# Fitting a nanobody to a helical surface of mixed charge

How does a binder cover exposed hydrophobic side chains when charged ones lie right beside them? That was the problem on this target, a lipid A biosynthesis N-terminal domain-containing protein from Pseudomonadota. Its largely helical site mixed leucine and isoleucine with several carboxylates and a lysine, which are costly to bury without a partner.

Target: MNFISFLSTQIEKGAIFLNELIIVILPFMEPYLLDHPEAIMITIGFGGQALFATRFIIQWISSENAGKSVIPIAFWYFSISGGLVLLTYAIWRQDPVIIAGQSVGVFIYARNLYFIYREKKLENNS

Starting nanobody: QVQLVESGGGLVQTGGSLRLSCAASGRDFDLYAMGWFRQAPGKEREFVSSIITYTGKPFYANSVKGRFTISRDNAKNTVYLQMNSLKAEDTAVYYCAAISALYGNYGIPEEYDYWGQGTQVTVSS

A model of the two together, with the target as the first chain:
Amino acid sequence: MNFISFLSTQIEKGAIFLNELIIVILPFMEPYLLDHPEAIMITIGFGGQALFATRFIIQWISSENAGKSVIPIAFWYFSISGGLVLLTYAIWRQDPVIIAGQSVGVFIYARNLYFIYREKKLENNS
Amino acid sequence: QVQLVESGGGLVQTGGSLRLSCAASGRDFDLYAMGWFRQAPGKEREFVSSIITYTGKPFYANSVKGRFTISRDNAKNTVYLQMNSLKAEDTAVYYCAAISALYGNYGIPEEYDYWGQGTQVTVSS
């Protein structure tokens, strides 16, 4: 078992546990989850895509309000959150193309947040 | 690859009880849902019960709720079907099957990947 396969197995066990937790909290979901147990991982995948799409909506609204193209700090928070969720999904799928792309993306998003934090710290000290 | 072996079938009188066992071999038993299906002569296979081996969450067909109990023993890679208050219409060949716990409908036999050979259950009056 390689490292990606091991992580995929752990994610799968977590998803199985979450299905039961959903039934405990929302008992009316039991017939649906009998029919569609895969829905939890599909929802996670679409949730990651929704987080990514939200960053562009936020940028669009911020740019309309400013009257120019801007990238608010929230753009990067949605980017790293969506990236981590999609990376989790890609590892579960054992899709090396998506894993590589999301890993690079998450690194870039983290670096941008670091630069924003450092810039704010320098402004506060001046 | 998963191999499934059923046992515990037999002849019993109406109102009696039987306990079926399904021993699984292979890797990752705790990533499966294990199901019991039955097929009476001239009929299609029908869902009886399933269990998510990792969590122990059971599912039952309406026709067997309150009479049948599914359970598992992950140390032995085995699932059990305790059949109580047996009726003549419960007479069938009972099959154990396995499917990934995150894929497909647990109640549709065509979606299960691995099947046992079946064990006969006969309920006489």

Residues are numbered sequentially along each chain, without an antibody numbering scheme. Nothing was measured in a lab: every structure was modelled, and every effect was judged from the predicted interface. Each candidate was made from, and compared with, the best design so far, and all mutations were in the binder.

## The CDR2 edge and the CDR3 tip

The first candidate carried F59H/Y103I. Phe59 in CDR2 had rested against the target's Leu34, and Tyr103 in CDR3 against its Trp92. The calculation was essentially indifferent, so the starting design stayed. Ile103 still met Trp92, but His59 found no lasting partner. The pose also shifted: the salt bridge to target Lys13 passed from binder Asp30 to Asp28, and binder Lys57 gained one to target Asp35. New contacts may have offset those lost.

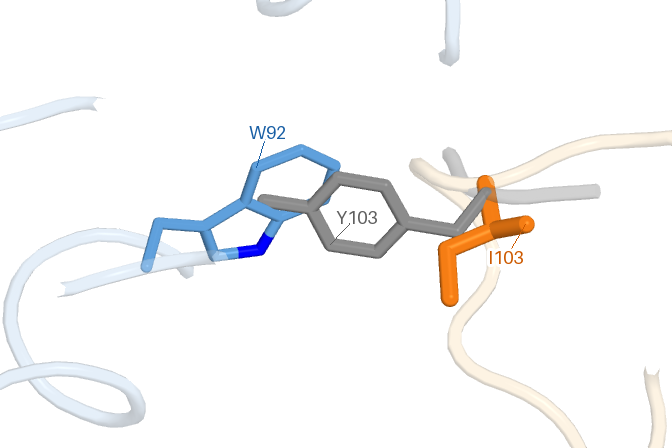
Y103I beside target Trp92, with the old side chain gray, the new one orange and target residues blue. Here and below, any dashes link polar atoms that lie close in one sampled model; the description keeps to bonds found in a majority of the models.

K57Q/Y103K replaced that Trp92 contact along with Lys57, which lay against target Ile23 and formed a salt bridge with Glu30. The result was a predicted loss, with no reliable binding geometry. Glutamine cannot supply the bridge's positive charge, and lysine puts a charge beside an aromatic surface, so either could have been responsible.

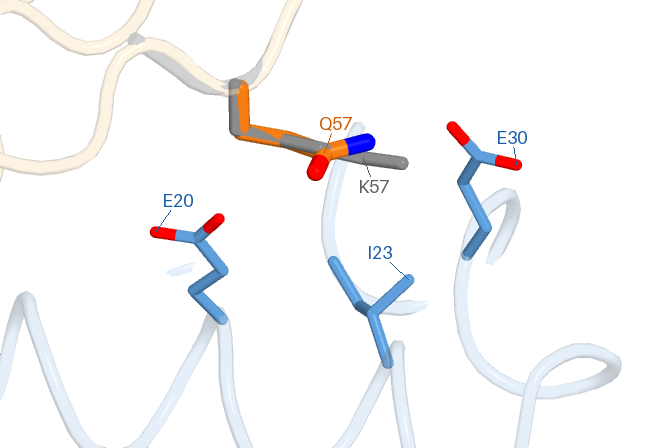
K57Q with target Glu20, Ile23 and Glu30.

Y54W/F59W enlarged two aromatics: Tyr54, which covered target Lys13 and Ile16, and Phe59, next to Leu34. The calculation disfavored the pair and could not place the binder with confidence. One or both indoles may have been too bulky.

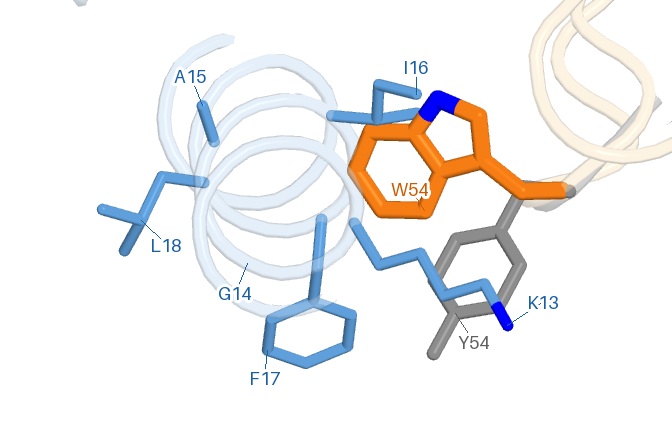
Y54W with the target stretch from Lys13 to Leu18.

In F59M/G104Y, the ring beside Leu34 changed together with Gly104, which only grazed target Leu34, Asp35, Pro37 and Glu38. This was predicted to destabilize the complex, and no dependable pose emerged. A tyrosine might crowd that close approach, though the methionine's effect could not be separated out.

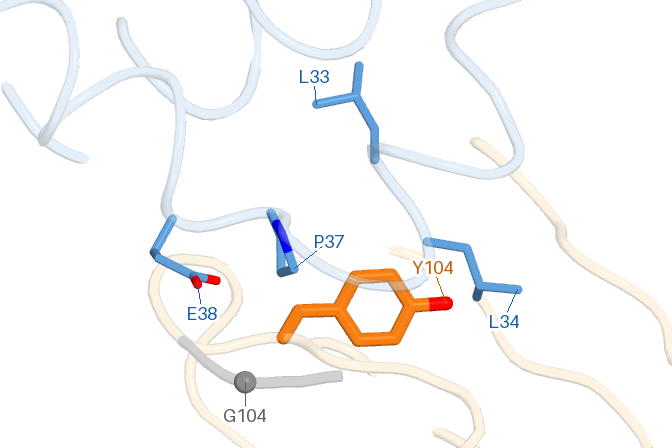
G104Y with target Leu33, Leu34, Pro37 and Glu38.

P58Y altered a CDR2 proline that only brushed target Glu30. It gave a predicted loss and an uncertain pose. Proline restricts the backbone, so its job may have been to position its neighbors, Lys57 and Phe59.

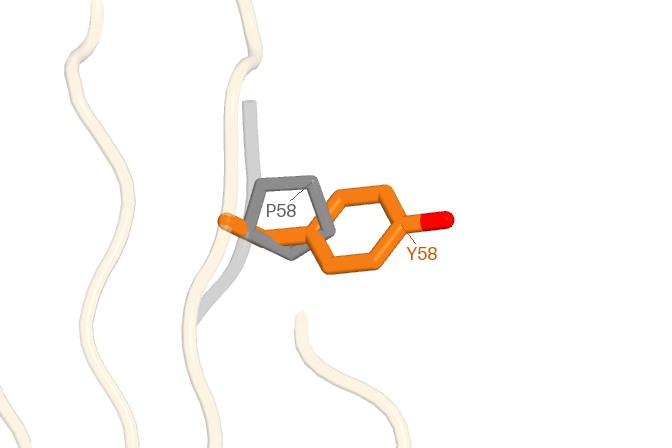
P58Y, with no target residue near enough to draw.

A101Y put a large ring where a CDR3 methyl group sat against target Ile16. The calculation disfavored it, leaving no trustworthy contacts to inspect. The space beside Ile16 probably had little room beyond an alanine.

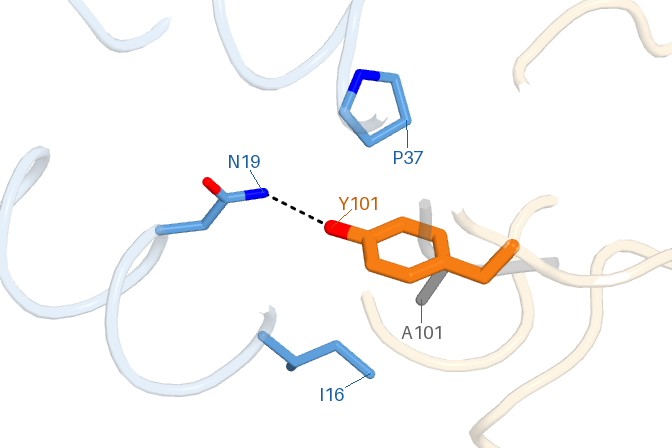
A101Y with target Ile16, Asn19 and Pro37.

R27G/G104A combined the removal of a CDR1 arginine, which just reached target Met1, with a methyl group at the glycine near Pro37 and Glu38. A predicted loss followed, again without a settled pose. Even alanine may have been too much at 104, but a looser CDR1 was another possible cause.

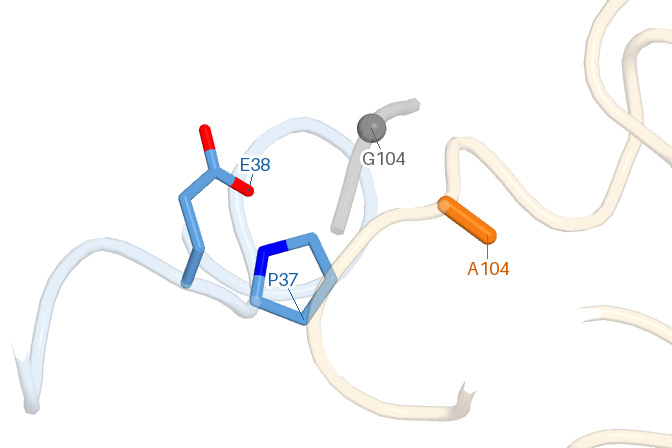
G104A with target Pro37 and Glu38.

G104L changed that lightly touching glycine alone. It was predicted to destabilize the complex, and the binder's placement was unreliable. All three substitutions at 104 had now appeared in disfavored candidates, suggesting that the loop needed glycine's small size or backbone freedom.

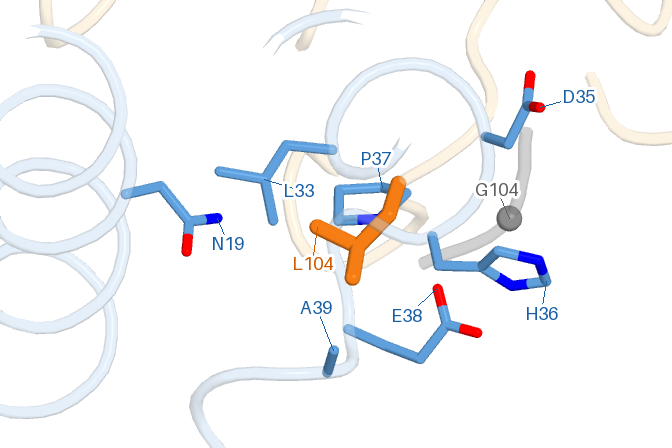
G104L with target Asn19 and the stretch around Pro37.

## Around Ile16, Glu12 and Glu20

I52V/T53V involved two CDR2 residues: Ile52 skimmed target Ile16, while Thr53 had no consistent target contact. The pair gave a predicted gain and became the best design so far. Val52 still only skimmed Ile16, Val53 made no steady contact, and binder Ser100 lost its hydrogen bond to target Glu12. The contacts did not explain the gain, although better packing within the loop was possible.

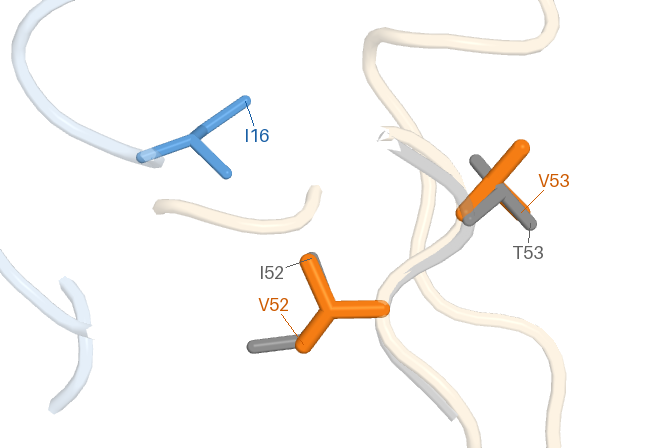
I52V/T53V with target Ile16.

S100G then removed that serine's side chain, by now only in glancing contact with Glu12. The calculation favored it, and it was carried forward. Gly100 had no regular target partner. Dropping an unpaired hydroxyl, or freeing the backbone, may have helped the neighboring Ala101 and Leu102 settle.

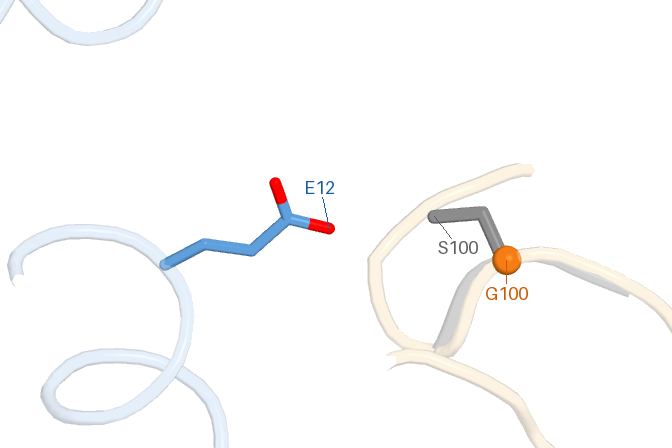
S100G with target Glu12.

T55I/N105R exchanged two hydrogen-bonding residues. Thr55 lay against target Ile16 and Glu20 and bonded to the latter, while Asn105 touched and bonded to target Asp35. The predicted loss was large. Both replacements kept the packing but lost the hydrogen bonds, and Arg105 formed no salt bridge with Asp35. Elsewhere, binder Asp30 regained its bridge to Lys13 and Phe59 left target Ile23. Covering two carboxylates without satisfying them was the likely cost, though its division between the mutations was unknown.

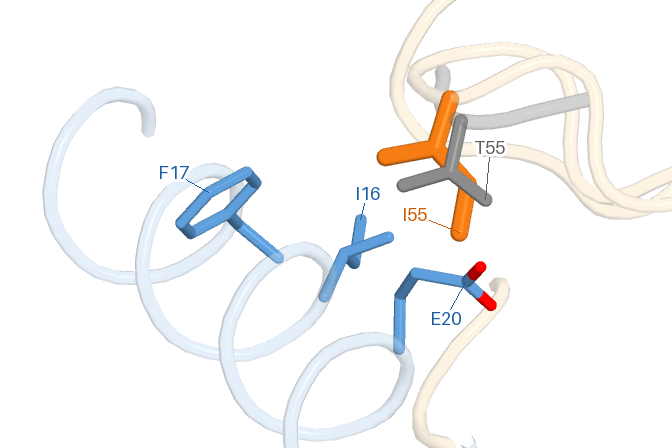
T55I with target Ile16, Phe17 and Glu20.

## The Leu34 patch and the flanks of CDR3

F59S removed a ring that, at this stage, contacted target Ile23, Glu30 and Leu34. It was disfavored by the calculation. Ser59 held no contact, binder Lys57 stopped packing against Glu30, and binder Tyr106 lost its backbone hydrogen bond to Leu34. The ring seemed to support nearby interactions as well as its own.

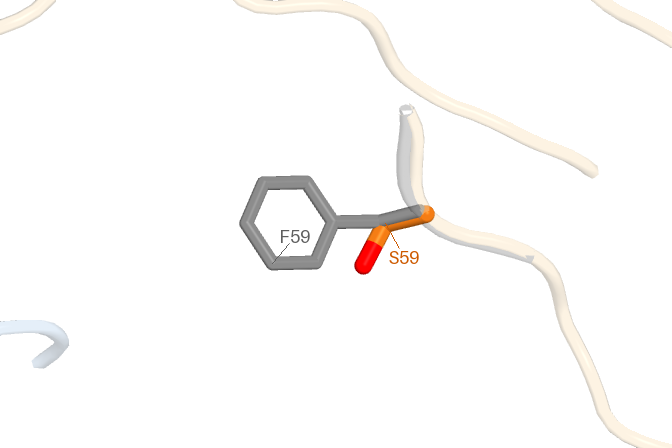
F59S, with no target residue within drawing distance.

G107L/D113A changed two CDR3 residues, neither in steady contact with the target. The pair was predicted to stabilize the complex and joined the best design so far. Leu107 lightly touched Leu34, while Ala113 stayed off the interface. Binder Asp30 gained packing and a salt bridge with Lys13, Lys57 traded packing on Ile23 and Glu30 for Glu20, and Thr55 left Ile16. Extra hydrophobic cover or one less negative charge facing an acidic site could have helped, but neither mutation was tested alone.

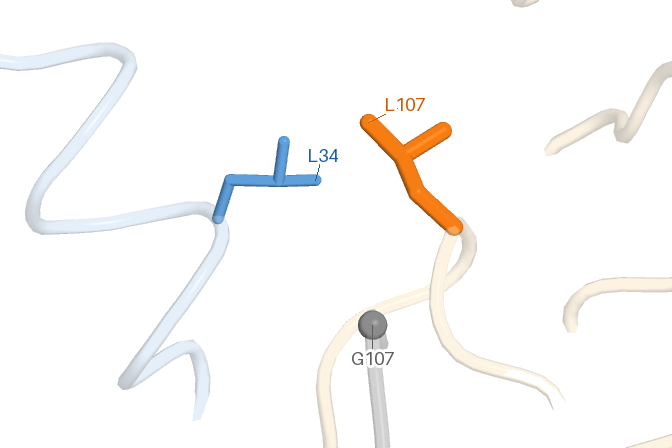
G107L with target Leu34.

P109E placed a charge at another CDR3 position without a regular target partner. The predicted effect was negligible, and proline was kept. Glu109 also stayed clear of the target, which probably explained the tolerance.

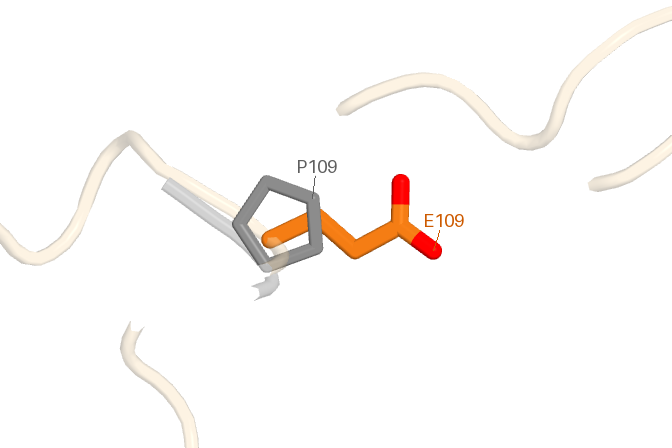
P109E, with no target residue close enough to show.

L102F enlarged a leucine that nestled against target Glu12, Ala15 and Ile16 and made a backbone hydrogen bond with Glu38. The outcome was a predicted loss. Phe102 kept the packing and reached Pro37 and Ile40 too, but the hydrogen bond disappeared. The ring had probably pushed the backbone out of position, at a cost the added contacts could not repay.

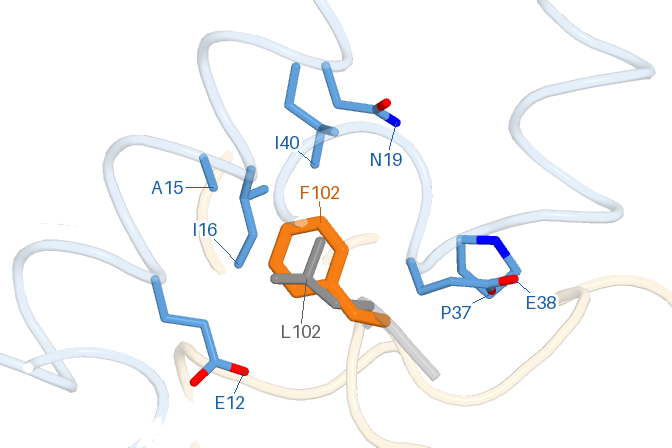
L102F among target Glu12, Ala15, Ile16, Pro37, Glu38 and Ile40.

L107M swapped the leucine that grazed Leu34 for a more flexible chain. The calculation saw little difference, so leucine remained. Met107 made the same light contact, suggesting that either shape fitted this edge.

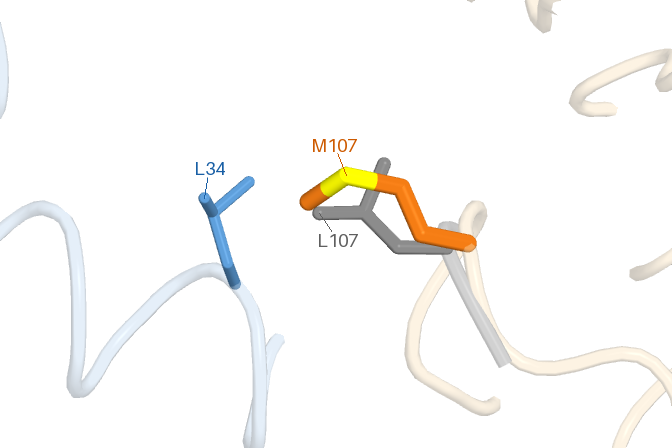
L107M with target Leu34.

D28E/L107F lengthened a CDR1 aspartate that brushed target Met1 and Thr9, and put a ring at the leucine near Leu34. The combination was disfavored. Glu28 remained marginal, while Phe107 pressed more fully on Leu34, and binder Asn105 moved its packing from Leu34 to Asp35. The ring may have displaced its neighbor, although the glutamate could also have contributed.

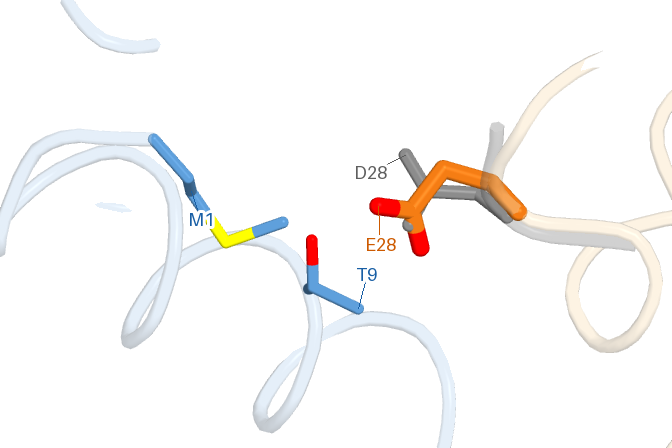
D28E with target Met1 and Thr9.

F59I replaced the ring against Leu34 with a branched aliphatic chain. It was predicted to destabilize the complex. Ile59 still packed on Leu34, and Asn105 gained packing on Asp35, so lost contacts were not the explanation. A flat ring of moderate size may simply have fitted better, consistent with histidine appearing in the only neutral candidate involving this position.

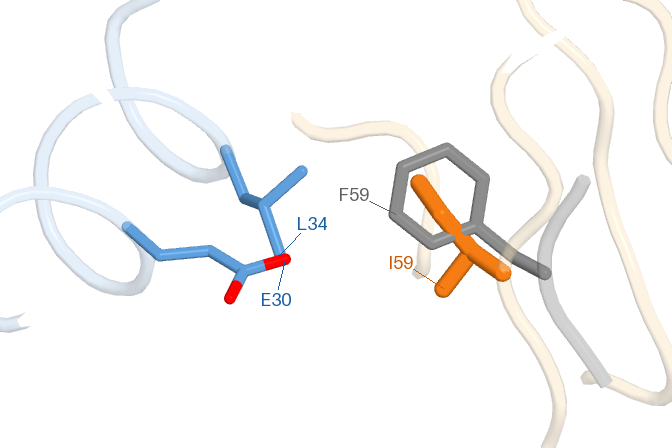
F59I with target Glu30 and Leu34.

## What this surface asked for

The best design overall carried I52V/T53V/S100G/G107L/D113A. The calculation favored it strongly over the start, although its modelled interface was only moderately confident.

Final nanobody: QVQLVESGGGLVQTGGSLRLSCAASGRDFDLYAMGWFRQAPGKEREFVSSIVVYTGKPFYANSVKGRFTISRDNAKNTVYLQMNSLKAEDTAVYYCAAIGALYGNYLIPEEYAYWGQGTQVTVSS

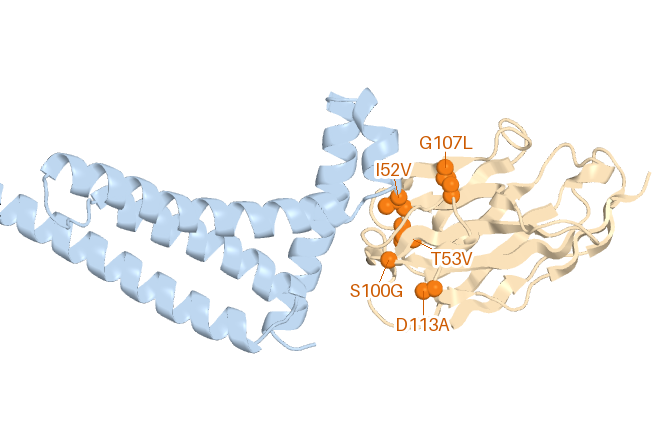
The final complex, with the target pale blue, the binder pale orange and side chains that differ from the start as orange spheres.

The predictions favored keeping a closely fitted hydrophobic center: binder Tyr54, a small Ala101 and an aliphatic Leu102 around target Ile16, with the Leu102 backbone bonded to Glu38. Binder Leu31 covered target Thr9, Glu12 and Lys13. Target Leu34 was best served by Phe59 and Tyr106, with leucine or methionine at 107 alongside.

The target's charges were matched by specific partners: an acidic Asp30 for Lys13, a basic Lys57 for Glu30, and short hydrogen-bond donors, Thr55 and Asn105, for Glu20 and Asp35.

The predicted gains all came from positions with little or no direct contact, including glycine at 100. The calculations argued against larger residues at 101, 102 and 104, against replacing Pro58, and against giving up the hydrogen bonds to the target's carboxylates, even when the packing survived.